Nanobody substitutions against a DUF427 domain-containing protein

The starting design is a 126-residue nanobody that sits against the strands and loops of a DUF427 domain-containing protein from Paracoccaceae, mainly through its CDR2 and CDR3 loops.

Target sequence: MTDASDHTGLDLTIRPAEGKWVAYTGGAIYAETSAAIELVAGDLPPVIFFPRADVAMAFFDRSSKATHAPGMGEATHFSIDAKSKVLDSAALSYEAPEAGAEAIRDYVTFNTDVVTVEKH

Starting binder: QVQLVESGGGLVQAGGSLRLSCAVSGRGSSRYDMGWFRQAPGKEREFVATITLRFAETLYADSVKGRFTISRDTAKNMVFLQMNSLKIEDTALYYCAVGRPRYFVGDWDEEDVDYWGQGTQVTVSS

Predicted starting complex, target first:
């Protein structure tokens, strides 16, 4: 049941991200693309999503964590097996998105607390 | 500074429900992720639930998953915890908490919290 008094967040805009984007940490690049998508919520910095084909998925392990975002669906979380350590909660993807978020299906975004995401 | 005021606690029988509310106010207070922690007598404070500002993404402690629902009203700058199917083990002082907006709803430790409420008592009886 939807109740207008239970607001869940900011309005979201999904659009192509301009330019070339790189995700890296600890001297290793985990994603590089010119076909990123950005999610914009209010005036907060955009969230950058990388096409899965441009992500070094071989270093990623699925975690048992499951989270949900209204309008987007259940997020699959990943750790990254970096050479010197495992980076917990390093990335996520919406592998079964709700209808309004189909454009980001299987794209990967990185936790900027542990992975640097830059436009080059 | 940021102030957090919890309400909605009380005495309830096992199997019952309560809804906690937390109003967040002060300069810059609209730019936070929000959540709930609890502390039972003689135990360390533990994470209960969190909800992010950006995507309203939620995460729950395993002990409350399926029974508790966190939500927020971003326009009113409030966070809520709907607690259903309450158990005696849910008896605790419940704290509202806010922290910097996260990219992900990830692990939330006490170190991630910028401001705490004073707490509201929930007591579940048999």
């Amino acid at each position: 049941m939807t109740d207008a008094s239970d607001h869940t967040g900011l309005d979201l805009t999904i659009r192509p991200a301009e330019g070339k984007w790189v995700a890296y940490t600890g001297g290793a690049i985990y994603a590089e693309t010119s076909a990123a998508i950005e999610l914009v919520a209010g005036d907060l910095p955009p969230v950058i999503f990388f096409p899965r084909a441009d992500v070094a998925m071989a270093f990623f392990d699925r975690s048992s964590k499951a989270t949900h975002a209204p309008g987007m669906g259940e997020a699959t979380h990943f750790s990254i097996d970096a050479k010197s350590k495992v980076l917990d909660s390093a990335a996520l993807s919406y592998e079964a998105p709700e209808a309004g978020a189909e454009a980001i299906r299987d794209y990967v975004t990185f936790n900027t607390d542990v992975v640097t995401v830059e436009k080059h | 500074q940021v102030q957090l005021v919890e309400s909605g606690g009380g005495l309830v029988q096992a199997g019952g429900s309560l809804r906690l509310s937390c109003a967040v106010s002060g300069r810059g207070s609209s730019r936070y992720d929000m959540g709930w922690f609890r502390q039972a007598p003689g135990k360390e404070r533990e994470f209960v639930a969190t909800i992010t500002l950006r995507f309203a993404e939620t995460l729950y402690a395993d002990s409350v998953k399926g029974r508790f629902t966190i939500s927020r009203d971003t326009a009113k700058n409030m966070v809520f915890l709907q607690m259903n199917s309450l158990k005696i083990e849910d008896t605790a002082l419940y704290y509202c908490a806010v922290g910097r907006p996260r990219y992900f709803v990830g692990d939330w430790d006490e170190e991630d919290v910028d401001y705490w409420g004073q707490g509201t008592q929930v007591t579940v009886s048999s």

CDR2 meets target Leu10, Leu44, Val47 and the strand around His68, while CDR3 reaches the surface around target Leu92 and Phe110. Binder Arg31, in CDR1, forms a salt bridge with target Asp43. Numbering is sequential along each chain, without an antibody scheme. All structures, and all judgments of whether binding rises, falls or holds, are computed rather than measured. Each design alters the incumbent, the best design so far.

1. Problem: Binder Leu53 in CDR2 rests against target Leu10 and Leu44. Does Leu53Gln disrupt association? Solution: Yes, predicted association weakens, and leucine stays. The variant has no reliable pose, but a polar amide probably suits these nonpolar neighbours poorly.

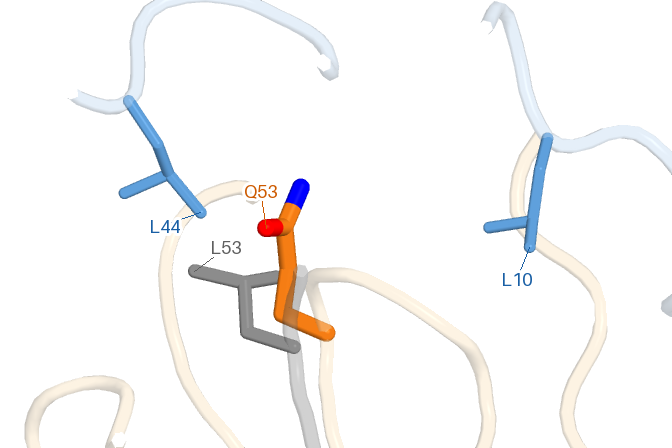
Leu53Gln is shown with the old side chain gray, the new one orange, and target Leu10 and Leu44 blue. Here and below, any dashes link polar atoms that lie close in one sampled model; the text follows the consensus of the predictions, so the two can differ.

2. Problem: Binder Phe55 in CDR2 contacts target Leu12, Leu39, Val47 and Met72. Does Phe55His leave binding better or worse than the incumbent's? Solution: Neither; predicted binding is about equal, and the incumbent stands. Histidine touches target Leu12 and Ala69 and hydrogen-bonds to Tyr94, while binder Leu53 and Arg54 gain backbone hydrogen bonds with target Leu10. These gains may offset the lost hydrophobic packing.

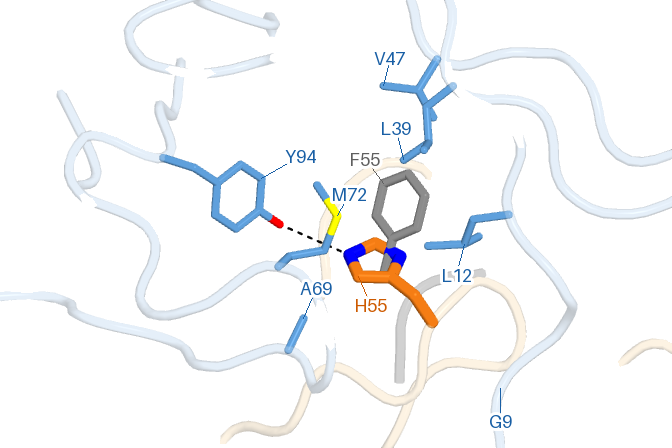
Phe55His is shown among target Leu12, Leu39, Val47, Ala69, Met72 and Tyr94.

3. Problem: Binder Ala56 in CDR2 lies against target Thr8 and Pro70. Relative to the incumbent, is Ala56Phe a tighter or a looser binder? Solution: Looser, by prediction, so alanine remains. The variant cannot be placed with confidence; the ring may be too bulky for these target loops.

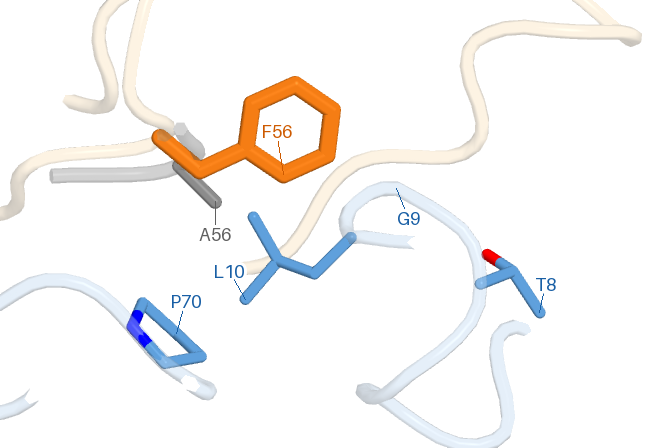
Ala56Phe appears beside target Thr8, Gly9, Leu10 and Pro70.

4. Problem: Binder Gly106 in CDR3 only grazes target Lys65. Is Gly106Met likely to strengthen binding? Solution: Yes, predicted binding improves, and this becomes the incumbent. Methionine merely brushes target Lys65, Asn111 and Asp113, so the benefit may be indirect. Binder Arg102 gains a salt bridge to target Asp113, and binder Arg54 gains contact with target Ala41 and a backbone hydrogen bond with Leu10, although binder Phe104 loses some packing.

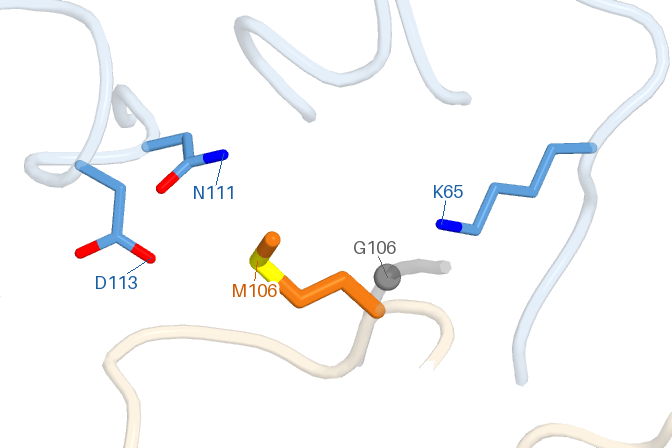
Gly106Met is drawn with target Lys65, Asn111 and Asp113.

5. Problem: Binder Phe104 in CDR3 nestles against target His77, Ala91, Leu92, Phe110 and Asn111. Is Phe104Lys predicted to bind more strongly? Solution: No, it is predicted to bind far more weakly and is dropped. No dependable pose emerges. A flexible, charged chain probably cannot replace a flat ring on this largely nonpolar patch.

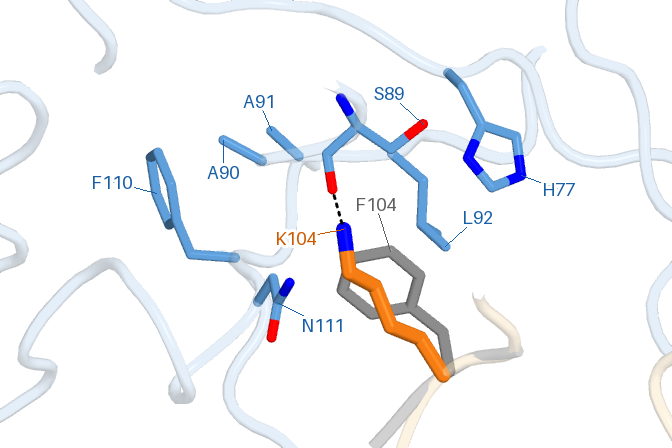
Phe104Lys is shown near target His77, Ala91, Leu92, Phe110 and Asn111.

6. Problem: Binder Phe104 still occupies that patch around target Leu92. Does Phe104His disrupt association? Solution: No, predicted association is about unchanged, and the incumbent stays. Histidine keeps contact with target Ala91, Leu92 and Asn111 and hydrogen-bonds to the backbone of target Ser89. Set beside lysine, this suggests that a flat ring matters and some polarity is tolerated.

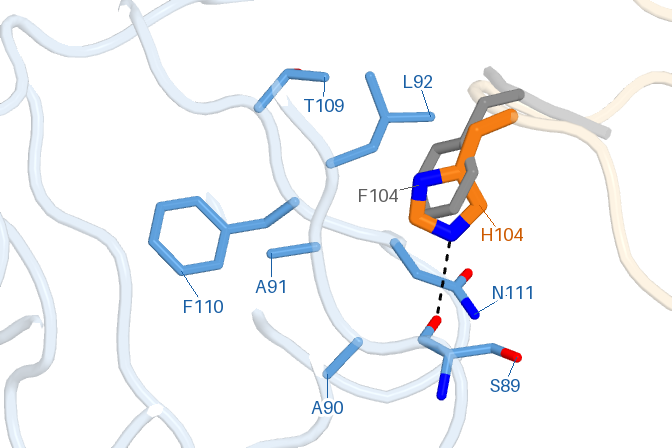
Phe104His appears with target Ser89, Ala91, Leu92 and Asn111.

7. Problem: Binder Arg102 in CDR3 forms a salt bridge with target Asp113. Does Arg102Ser leave binding better or worse? Solution: Worse, as modelled, so arginine is retained. Serine makes no lasting target contact, and binder Arg54 loses its backbone bond to target Leu10. Serine is probably too short to reach the aspartate, and it offers no opposite charge.

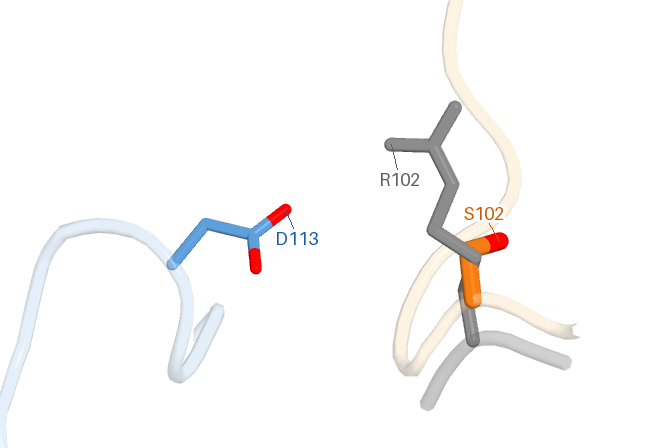
Arg102Ser is drawn with target Asp113.

8. Problem: Binder Arg100 in CDR3 also pairs with target Asp113. Is Arg100Ile a tighter or a looser binder than the incumbent? Solution: It is predicted to be looser and is not kept. Isoleucine finds no stable partner, and hydrogen bonds from binder Arg54 and Tyr103 to the target backbone at Leu10 and Pro46 disappear. Removing the charge pair may also unsettle other parts of the interface.

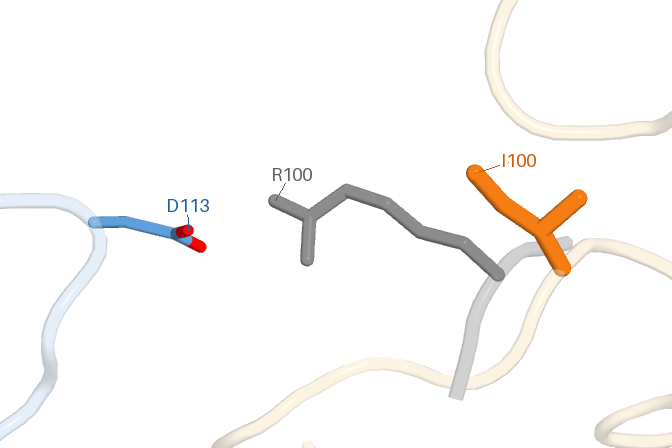
Arg100Ile is shown with target Asp113.

9. Problem: Binder Arg102 retains its salt bridge to target Asp113. Is Arg102Tyr likely to strengthen binding? Solution: No, computed binding is far weaker, and the incumbent holds. The variant's placement is uncertain. Like serine, tyrosine removes the positive charge, and its bulk may add a further penalty.

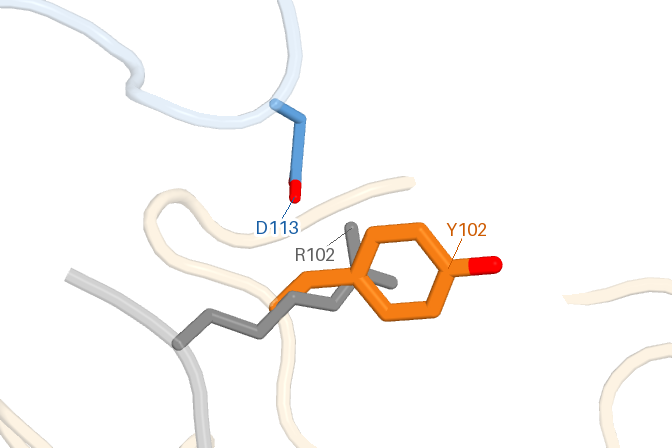
Arg102Tyr appears with target Asp113.

10. Problem: Binder Arg54 in CDR2 lies along target Ala41, Leu44 and Val47 and hydrogen-bonds with the target backbone at Leu10 and Pro45. Is Arg54Phe predicted to bind more strongly? Solution: No, predicted binding falls sharply, so arginine stays. No trustworthy pose results. The site probably suits a long, flexible chain with a hydrogen-bonding tip, which phenylalanine lacks.

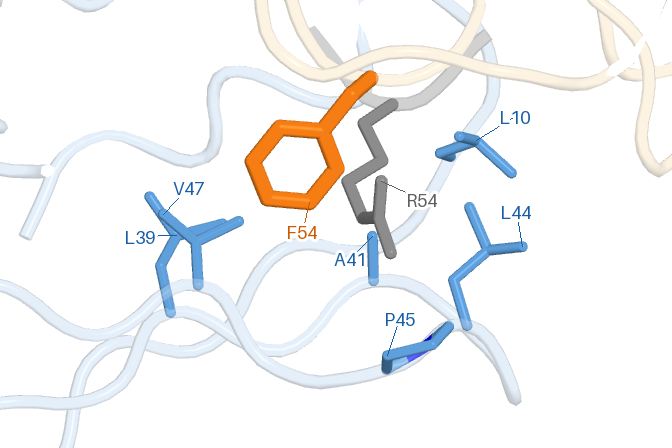
Arg54Phe is shown among target Leu10, Ala41, Leu44, Pro45 and Val47.

11. Problem: Binder Thr58 in CDR2 shares a backbone-to-backbone hydrogen bond with target His68. Does Thr58His disrupt association? Solution: Yes, modelled association weakens, and threonine is kept. Histidine only skims target His68, and binder Arg102 loses its salt bridge to target Asp113. Beta-branched threonine may better support the extended backbone that such strand pairing needs.

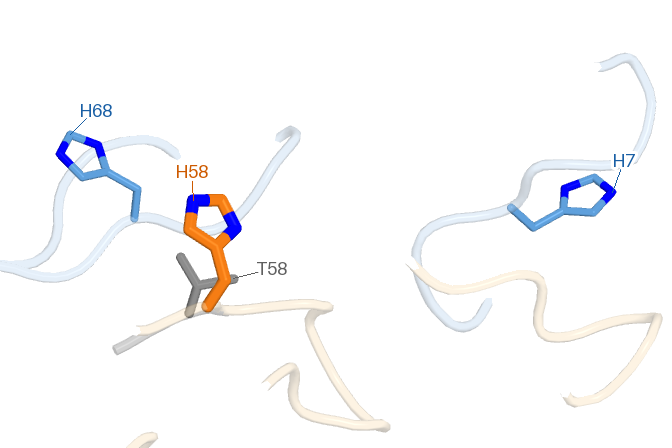
Thr58His is drawn with target His7 and His68.

12. Problem: Binder Phe55 still contacts target Leu12, Leu39, Val47 and Met72. Does Phe55Thr leave binding better or worse? Solution: Better, by prediction, and it joins Gly106Met in the incumbent. Threonine makes only glancing contact with target Thr8, Gly9, Leu12, Ala69, Pro70 and Met72. The contacts do not explain the gain, though a smaller residue may let CDR2 settle more easily.

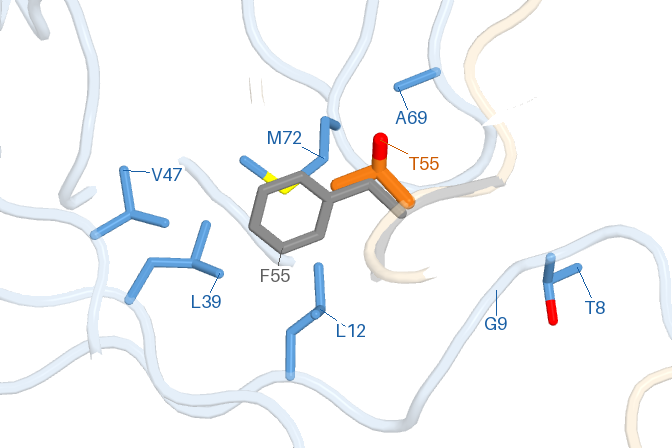
Phe55Thr appears among target Leu12, Leu39, Val47, Ala69 and Met72.

13. Problem: Binder Thr55 now sits lightly beside target Leu12, Ala69 and their neighbours. Relative to the incumbent, is Thr55Tyr tighter or looser? Solution: Far looser, as computed, so threonine remains. Tyrosine presses on target Leu12 and Leu39, and contacts appear elsewhere, but binder Arg54 loses its backbone bond to target Leu10. Longer than phenylalanine or histidine, tyrosine may crowd the loop.

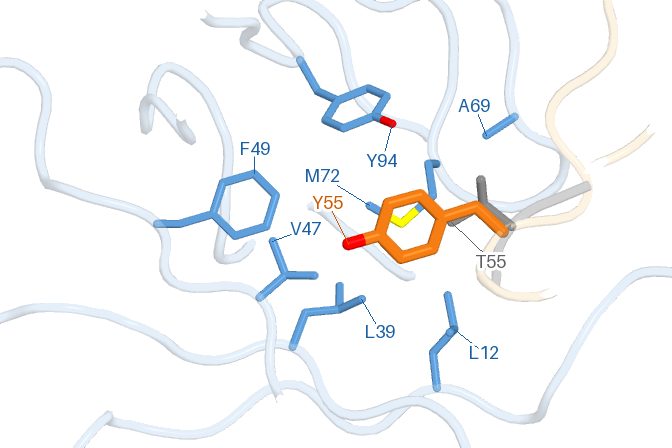
Thr55Tyr is shown with target Leu12, Leu39, Val47, Phe49 and Tyr94.

14. Problem: Binder Leu53 still touches target Leu10 and Leu44. Is Leu53Tyr likely to strengthen binding? Solution: No, it is expected to weaken binding greatly and is discarded. Its pose is unresolved. Together with glutamine, tyrosine suggests that this spot prefers a nonpolar side chain of moderate size.

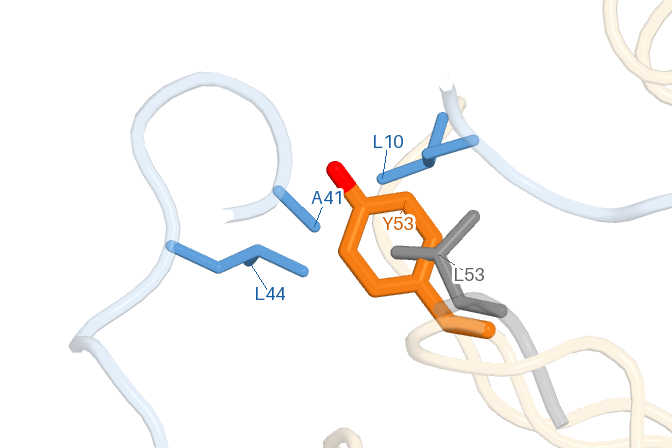
Leu53Tyr is laid onto the earlier design's pose beside target Leu10 and Leu44.

15. Problem: Binder Glu57 in CDR2 lies along target Thr67, His68 and Ala69, hydrogen-bonding to Thr67. Is Glu57Gln predicted to bind more strongly? Solution: Yes, predicted binding is far stronger, and the substitution enters the incumbent. Glutamine keeps contact with target His68 and Ala69 but lacks the hydrogen bond. Binder Arg31 gains packing against target Leu44, as does binder Thr55 against target Ala69. These modest changes hardly explain so large a gain; a neutral amide may cost less to bury than a carboxylate.

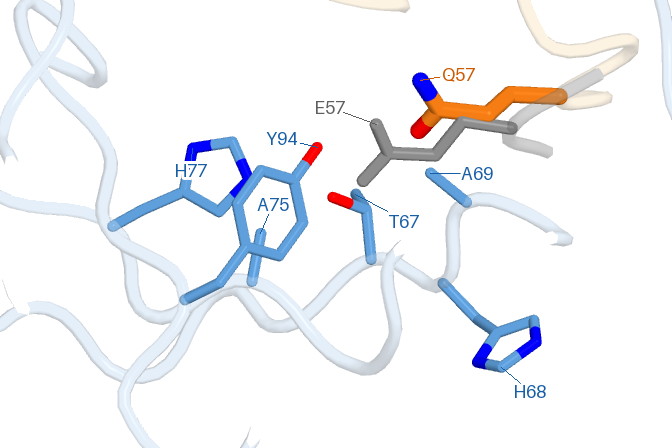
Glu57Gln is drawn beside target Thr67, His68, Ala69 and Tyr94.

16. Problem: Binder Tyr103 in CDR3 contacts target Leu39, Val47, Phe49, Leu92, Tyr94 and Thr109, and hydrogen-bonds to target Tyr94. Does Tyr103Thr disrupt association? Solution: Yes, predicted association suffers severely, so tyrosine stays. Threonine instead touches target Thr112 and hydrogen-bonds to its backbone. The binder shifts, and its Leu53 and Arg54 lose their hold on target Leu10. The large ring probably anchors the pose in this hydrophobic patch.

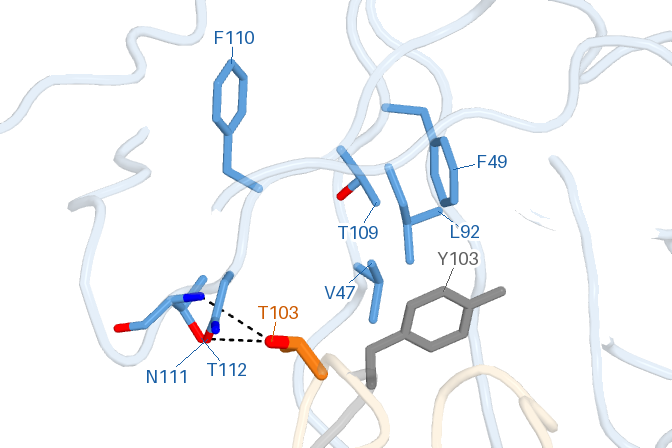
Tyr103Thr appears with target Val47, Phe49, Leu92, Thr109 and Thr112.

17. Problem: Binder Arg102 remains paired with target Asp113. Does Arg102Asn leave binding better or worse? Solution: Worse, in the prediction, and arginine is kept. Asparagine hydrogen-bonds to target Asp113, but binder Arg100 loses its own salt bridge there. Together with serine and tyrosine, this suggests that a neutral polar group cannot replace the charge.

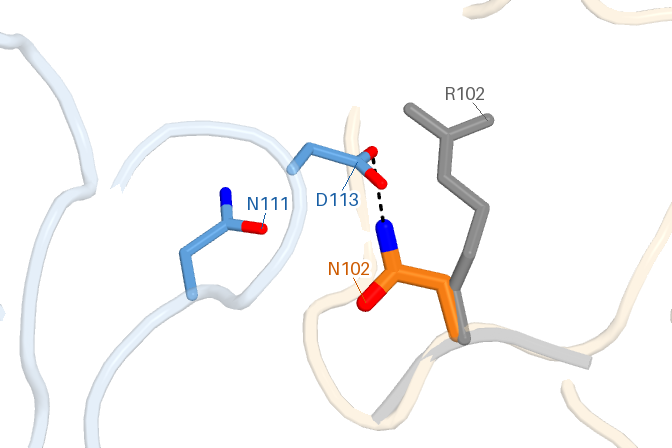
Arg102Asn is shown with target Asn111 and Asp113.

The best design carries Phe55Thr, Glu57Gln and Gly106Met. It is predicted to bind far better than the start, and its interface is modelled with confidence.

Final binder: QVQLVESGGGLVQAGGSLRLSCAVSGRGSSRYDMGWFRQAPGKEREFVATITLRTAQTLYADSVKGRFTISRDTAKNMVFLQMNSLKIEDTALYYCAVGRPRYFVMDWDEEDVDYWGQGTQVTVSS

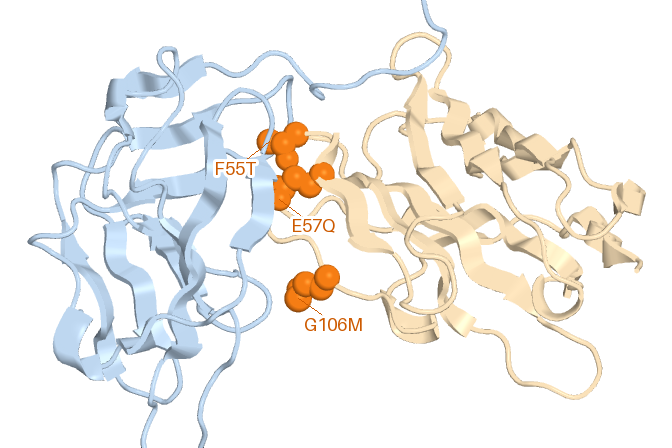
The whole final complex shows the target in pale blue and the binder in pale orange, with the side chains of binder Thr55, Gln57 and Met106 as orange spheres.

For this target, the predictions favor a CDR3 that combines rings with positive charge. Binder Tyr103 covers the hydrophobic patch around target Val47, Phe49 and Leu92, and position 104 accepts phenylalanine or histidine. Binder Arg100 and Arg102 pair with target Asp113. Methionine is preferred to glycine at binder position 106, perhaps indirectly.

In CDR2, the predictions favor a medium aliphatic residue at 53 and an arginine at 54 that both packs and hydrogen-bonds. They also favor small side chains at 55 and 56, neutral glutamine over glutamate at 57, and threonine over histidine at 58. The binder changes to avoid are introducing large aromatics at 53 through 56, placing a polar residue at 53, shrinking Tyr103, putting lysine at 104, and removing the charge from either arginine facing target Asp113.